# Side-chain swaps in a minibinder against a Lactobacillus reductase

Target, a reductase from Lactobacillus: MLVPYKKDYEKVAMGLLSYLPDFKNLQNLKEEMQLYAEDPANHLYLYRDEDQNIVGLAGCETGAGCLVLRYLSLAPGFRDDEHFSEIMRELAQEAGKQKVMTVPEYTYLMKYLNNDE

Starting minibinder: SKEQEEIIKFLKSIFDRIQARRVSRFISEGGHSGKETEEFMQMLENNVKAFVKYLKFQLDFYFN

Computed backbone of the complex, before any changes:
Amino acid sequence: MLVPYKKDYEKVAMGLLSYLPDFKNLQNLKEEMQLYAEDPANHLYLYRDEDQNIVGLAGCETGAGCLVLRYLSLAPGFRDDEHFSEIMRELAQEAGKQKVMTVPEYTYLMKYLNNDE
Amino acid sequence: SKEQEEIIKFLKSIFDRIQARRVSRFISEGGHSGKETEEFMQMLENNVKAFVKYLKFQLDFYFN
Repeated sequence: MLVPYKKDYEKVAMGLLSYLPDFKNLQNLKEEMQLYAEDPANHLYLYRDEDQNIVGLAGCETGAGCLVLRYLSLAPGFRDDEHFSEIMRELAQEAGKQKVMTVPEYTYLMKYLNNDE
Repeated sequence: SKEQEEIIKFLKSIFDRIQARRVSRFISEGGHSGKETEEFMQMLENNVKAFVKYLKFQLDFYFN
């Protein structure tokens, strides 16, 4: 289940971000956390498993009528079709009338969007 | 269409920022081997080569 990021989860969010190559660098990581605190076009979501553990996150940017997924980080064991499908469907709910899109490296996630309603 | 042009501009702006951030950090970190540098440059080049095909895919998903 996707939920909006809150400052209370900063440590776990930084840990999950560090799975991504771009955020193995501490300075990149700190700058990204400031982005979500300061820029209303950037939205960080946390992904909870059935036991309410935070096991992933999704970084998004809105504009031009779109919600663009910039990155997705998932703990090991949650990187499968079931979890990708749930995340992308819930991003579509968060987007409302906005079109959900991805950056090039996440294009494979587009197949989990239901576009033919 | 005008809507599609605005979306392309937005997607390109995000793509350009991500690529620029990766270049800036790669340079500032330093200490990279020649092999690591070659792999980094290849990754950037592959992303640029794929960009037009990616735009078409994203837009076709919504606009056929």

All structures and binding effects described here were predicted computationally, and none was measured in an experiment.

## Round 1: F61D

The swap F61D was predicted to destabilize the complex relative to the starting design, which remained the template (the best design so far). Phe61, on the binder's second helix, had rested against target Met110 and Leu113. Aspartate instead formed a salt bridge with target Lys99, which lost its pairing with binder Glu3. Exchanging salt bridges probably did little to repay the lost hydrophobic contact.

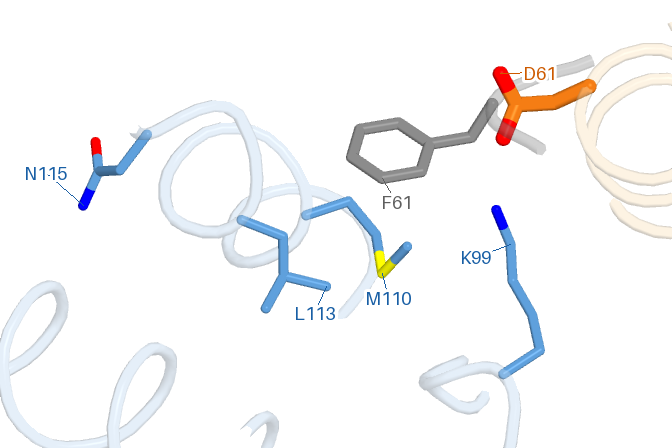
F61D, with the old side chain gray, the new one orange, and target Lys99, Met110 and Leu113 blue. Each close-up shows one of several predicted models, with close polar atoms joined by dashes; the text counts only contacts that most of the models share.

## Round 2: R21N and Y62Q

Together, R21N and Y62Q left predicted binding about the same, and the template stood. Asn21, on the first helix, gave up arginine's salt bridge to target Glu32. Gln62 preserved tyrosine's contacts with target Lys99 and Met101 and its hydrogen bond to the Val100 backbone, which may explain why the ring was not missed.

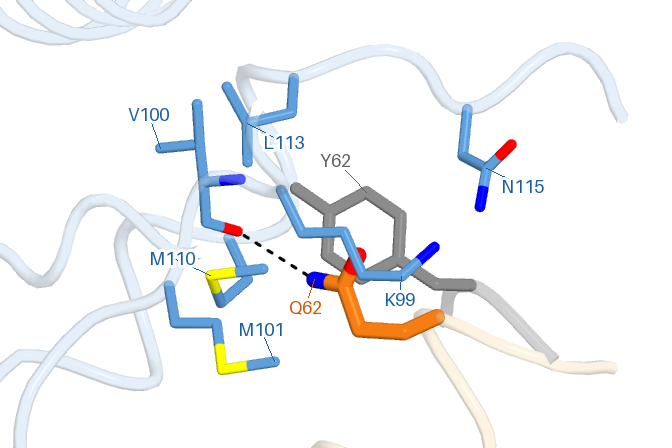
Y62Q beside target Lys99, Val100 and Met101.

## Round 3: R21V and E29I

The pair R21V and E29I was predicted to be harmless, but offered no gain and was dropped. Val21 touched target Asp22 instead of bridging to Glu32, and Ile29 lost glutamate's hydrogen bond to target Asn25. Binder Ser28 bonded to that asparagine instead, perhaps compensating.

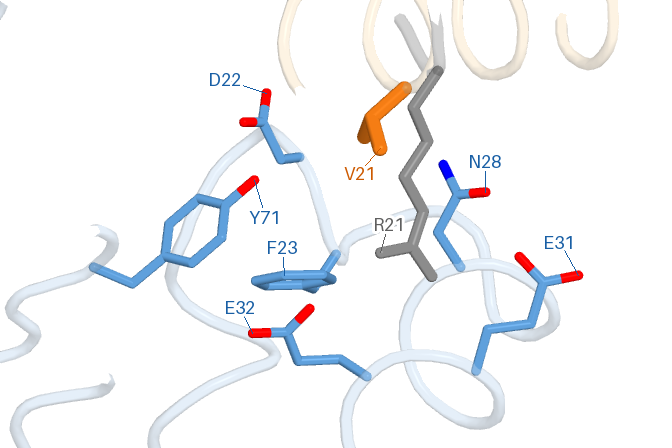
R21V near target Asp22, Phe23 and Glu32.

## Round 4: E29Q

With E29Q, predicted binding hardly moved, so Glu29 stayed. Its hydrogen bond to target Asn25 dwindled to a glancing contact in the variant, suggesting that the bond contributed little.

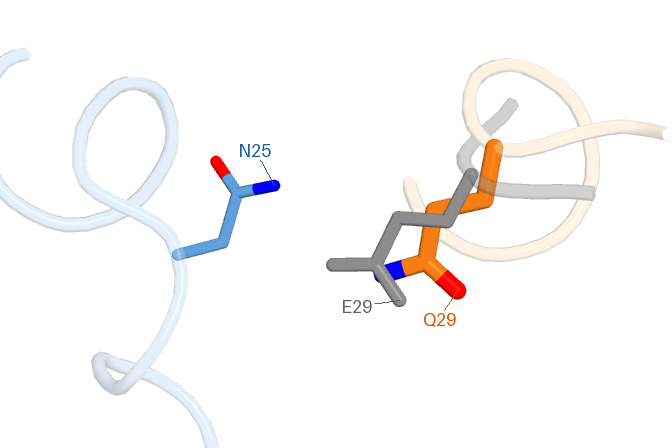
E29Q next to target Asn25.

## Round 5: E29Y

E29Y was predicted to be neutral and was not adopted. Tyrosine found no lasting partner in place of target Asn25. With acidic, amide and aromatic side chains faring alike, binder position 29 appeared peripheral.

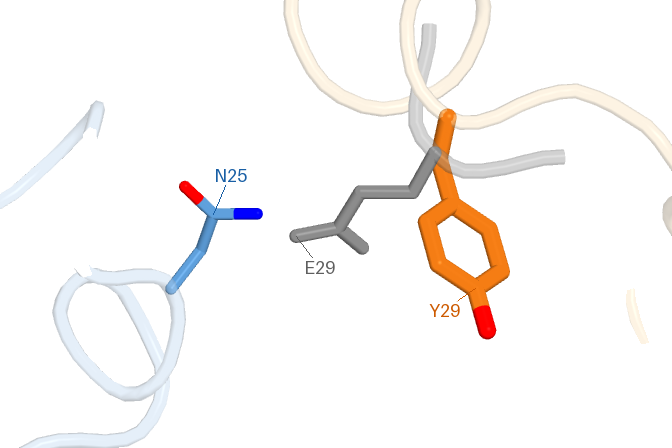
E29Y next to target Asn25.

## Round 6: I14R and R22G

The variant carrying I14R and R22G was expected to be a far weaker binder and was discarded. Binder Ile14 had nestled among target Glu61, Val68 and Arg70. Arginine there paired with Glu61 but brought positive charge close to Arg70, and binder Leu11 lost contact with target Val68 and Met101. Gly22 surrendered salt bridges to target Asp22 and Glu105 and may also have loosened the helix. Either swap could have been responsible.

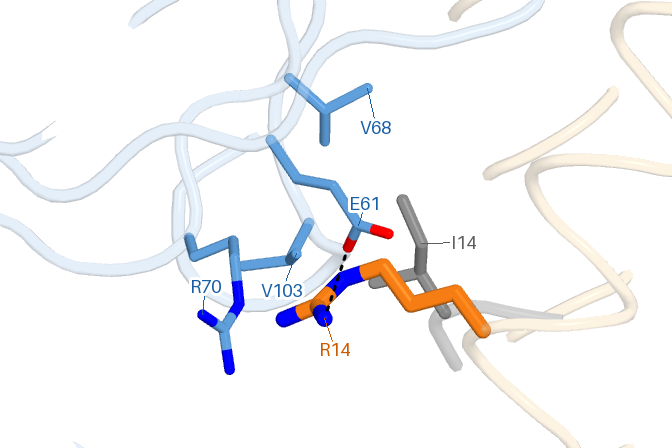
I14R among target Glu61, Val68 and Arg70.

## Round 7: I18S and F57R

Combining I18S with F57R made little difference to predicted binding, and neither was kept. Binder Ile18 had touched target Val103, while Phe57 had covered target Thr107 and Met110. Neither replacement held a stable contact. Those hydrophobic contacts may have been minor, or offset by a new salt bridge from binder Arg25 to target Asp22.

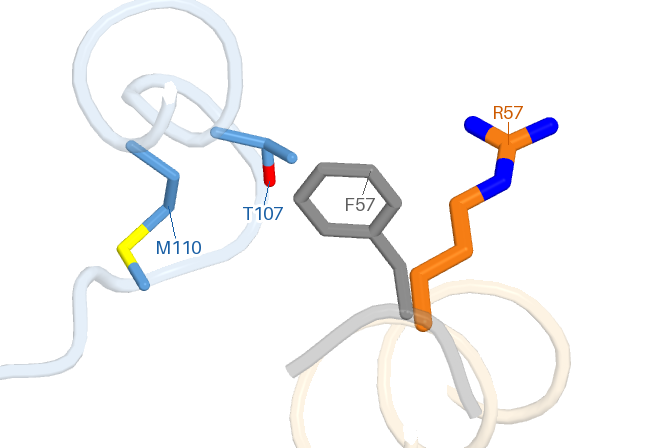
F57R beside target Thr107 and Met110.

## Round 8: I7Y and R22L

Predicted binding was much weaker after I7Y and R22L, and the template was retained. The binder could not be placed reliably on the target, leaving its new contacts unknown. Tyrosine may have been too bulky for the site of binder Ile7, against target Cys66 and Met101, and leucine could not reproduce the salt bridges of binder Arg22.

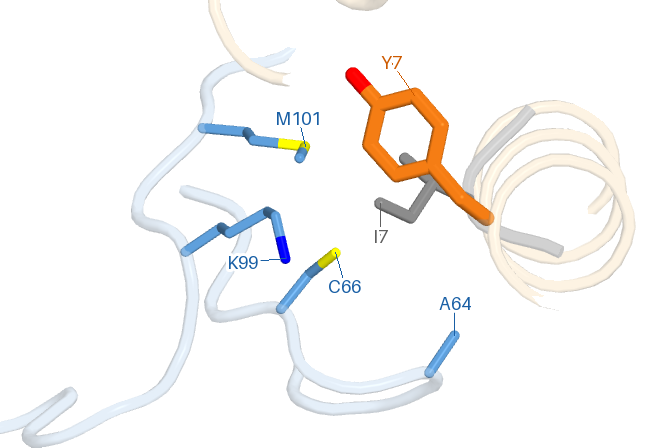
I7Y with target Cys66, Lys99 and Met101.

## Round 9: F10Y and F61D

F10Y with F61D was predicted to be harmful, and the pair was set aside. Binder Tyr10 kept the ring's contacts and added hydrogen bonds to target Glu61 and the backbone of Thr62 and Gly63. Binder Asp61 abandoned target Met110 and Leu113. Given its effect alone in round 1, F61D was the likelier cause.

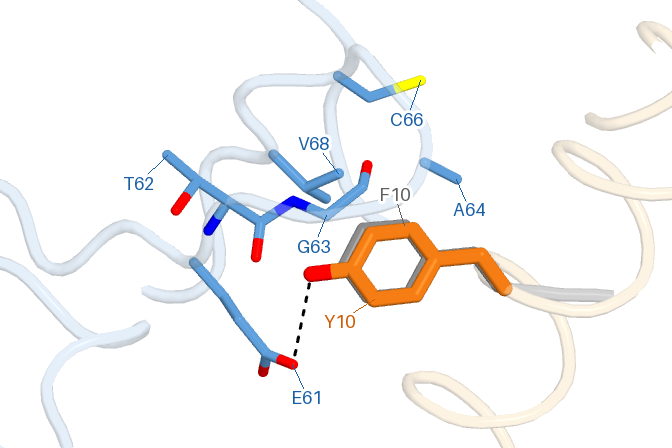
F10Y beside target Glu61, Thr62 and Gly63.

## Round 10: I14Y and F61N

The swaps I14Y and F61N were predicted to destabilize the complex severely and went no further. Tyr14 touched target Arg70 and Val103 but lost isoleucine's contacts with Glu61 and Val68. Binder Asn61 only grazed target Met110, and binder Arg22 parted from target Asp22. Disturbing hydrophobic sites on both helices plausibly accounted for the large loss, though the effects could not be separated.

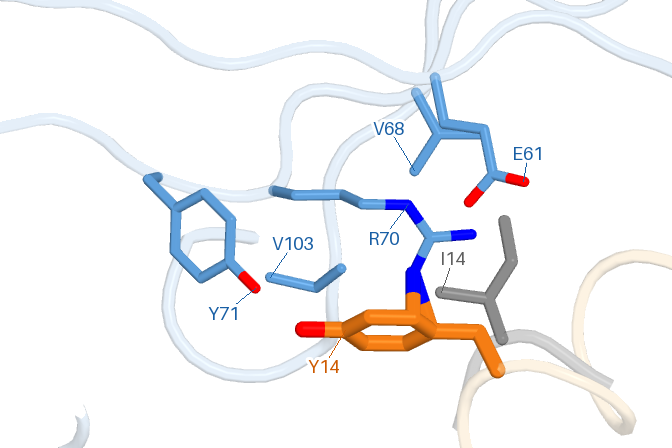
I14Y among target Glu61, Val68, Arg70 and Val103.

## Round 11: F10Y

On its own, F10Y was predicted to stabilize the complex, and this variant became the template. The ring still lay along target Glu61 through Ala64 and against Val68, while the added hydroxyl allowed hydrogen bonds to Glu61 and the backbone of Thr62 and Gly63. Tyrosine apparently suited a site with polar groups bordering a nonpolar surface, a benefit that F61D had masked in round 9.

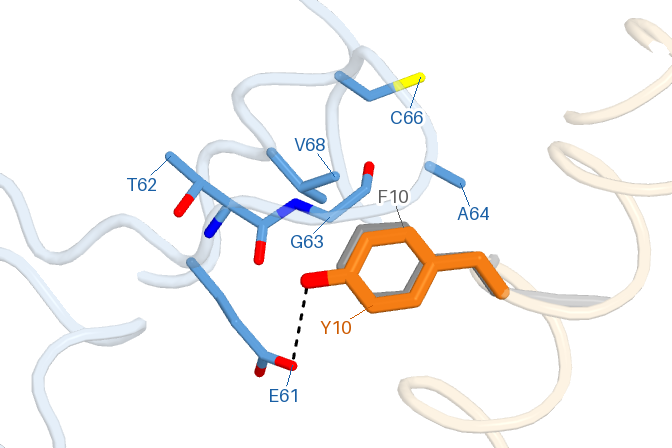
F10Y with target Glu61, Thr62, Gly63 and Val68.

## Round 12: Y10F and R22K

Applied to the new template, Y10F and R22K left predicted binding roughly unchanged and were not carried forward. Phe10 lacked the hydroxyl's hydrogen bonds, and Lys22 paired with target Asp22 but not Glu105. New contacts, including binder Ile7 with target Met101 and binder Ile18 with target Val103, may have balanced these losses.

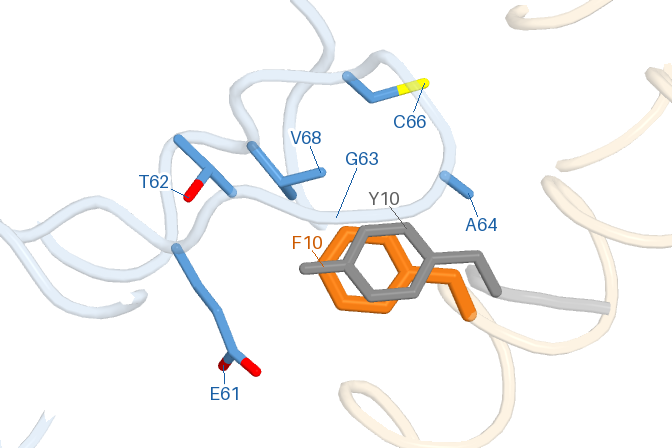
Y10F beside target Glu61, Thr62 and Gly63.

## Round 13: I7Y and I18L

I7Y and I18L together were predicted to be very harmful and were rejected. The contacts did not readily explain this: Tyr7 reached target Lys99 and Met101 as well as Cys66, and Leu18 met target Val103. Binder Glu3 lost its salt bridge to target Lys99, but round 2 had tolerated that. Because I7Y also featured in round 8, suspicion fell on the large ring, although it was never tested alone.

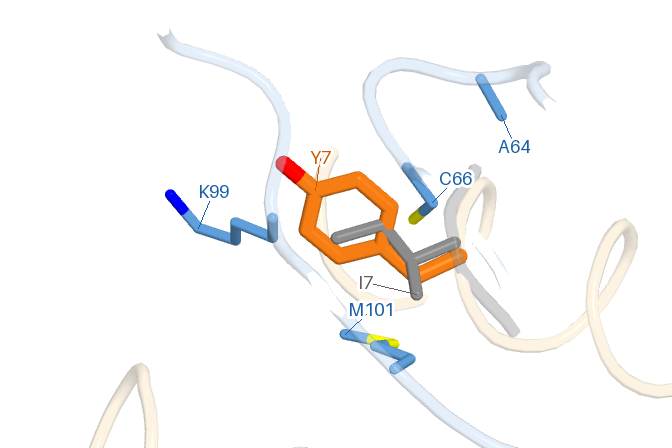
I7Y among target Ala64, Cys66, Lys99 and Met101.

## Round 14: R22K

Predicted binding was weaker with R22K alone, so Arg22 stayed. Lysine held target Asp22 but lost Glu105, suggesting that arginine's broader charged group was better at spanning the acids. The contacts left unclear why the same swap had been tolerated alongside Y10F.

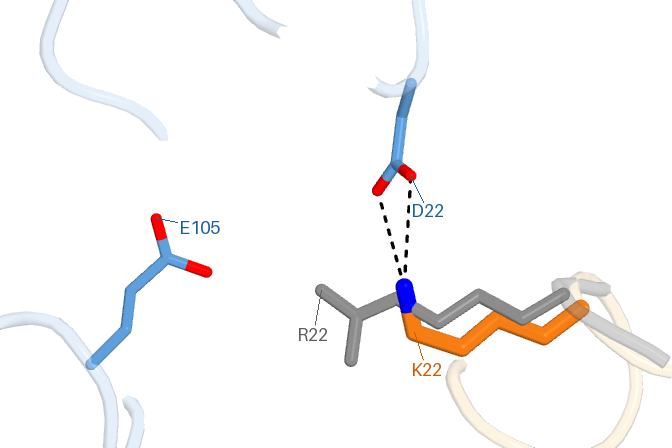
R22K with target Asp22 and Glu105.

## Round 15: Q58N

Q58N gave what was expected to be a weaker binder, and the template kept glutamine. Binder Gln58 had lain against target Met101, Thr102 and Met110, hydrogen bonding to Thr107 and to the side chain and backbone of Thr102. Asparagine retained only the Met110 contact, probably because its shorter side chain left the amide out of reach.

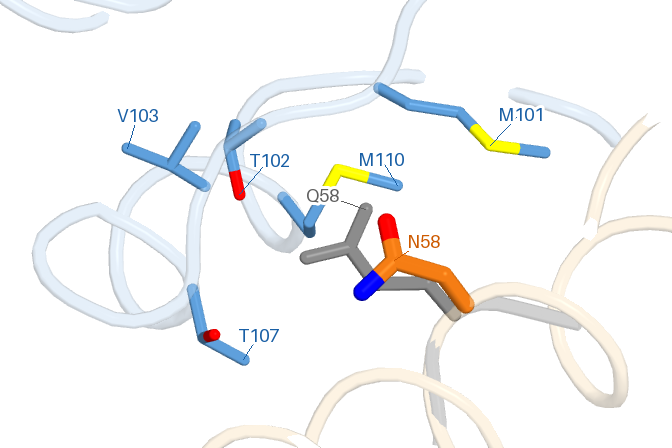
Q58N near target Met101, Thr102, Thr107 and Met110.

## Round 16: I7L

The swap I7L was predicted to destabilize the complex and was not retained. Leucine kept contact with target Cys66 and added Met101, but binder Tyr10 lost target Val68 and binder Tyr62 lost target Met101. The different branching may have unsettled the fit of these rings.

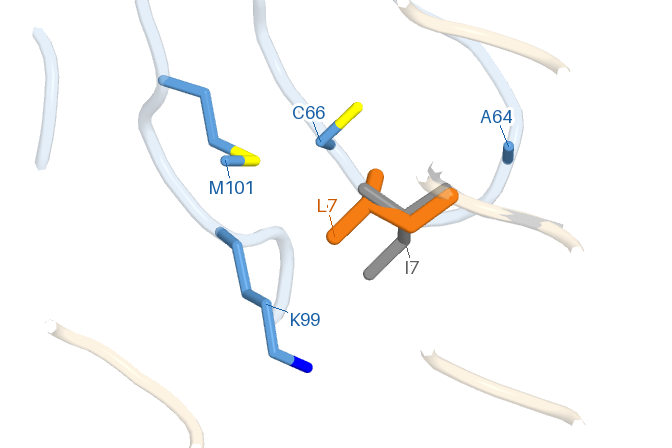
I7L beside target Cys66 and Met101.

## Round 17: R25N and Y54S

With R25N and Y54S, predicted binding was stronger, and both swaps entered the template. Binder Asn25 preserved a hydrogen bond to target Asn28. Ser54 still touched target Pro104 and Thr107 and gained a hydrogen bond to Thr107, which binder Gln58 relinquished. Binder Phe15 and Ile18 settled against target Pro104 and Val103, respectively. Smaller side chains may have let the helices sit closer to the target, but neither swap could be credited alone.

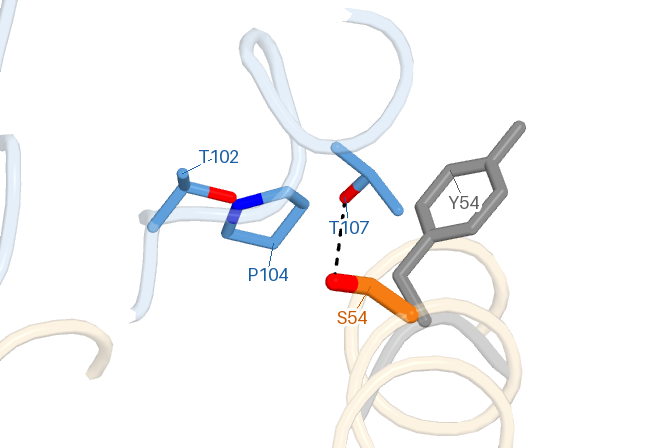
Y54S beside target Thr102, Pro104 and Thr107.

## The design with F10Y, R25N and Y54S

The best design overall, expected to be a far stronger binder than the start, was: SKEQEEIIKYLKSIFDRIQARRVSNFISEGGHSGKETEEFMQMLENNVKAFVKSLKFQLDFYFN

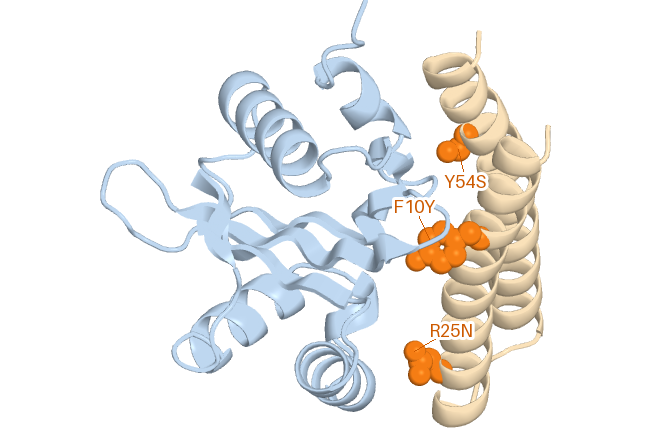
The final complex, with the target pale blue, the binder pale orange, and the F10Y, R25N and Y54S side chains as orange spheres.

## What the predictions favored

On the binder's first helix, the predictions favored tyrosine at position 10, combining ring contact with hydrogen bonds around target Glu61, and arginine at 22, spanning target Asp22 and Glu105. Isoleucine was preferred at 7, beside target Cys66, and apparently at 14, beside target Val68, though position 14 was changed only in pairs.

On the second helix, they favored phenylalanine at 61 for target Met110 and Leu113, and glutamine at 58 to reach target Thr102. The smaller polar binder residues Asn25 and Ser54 were favored jointly. Binder position 29 was permissive, and positions 18, 21, 57 and 62 tolerated certain paired swaps.

The predictions argued against aspartate at binder position 61 and, less certainly, against asparagine there or bulky residues at 7 and 14. Even the conservative swaps I7L, R22K and Q58N weakened predicted binding, suggesting that shape and reach mattered here as well as chemical class.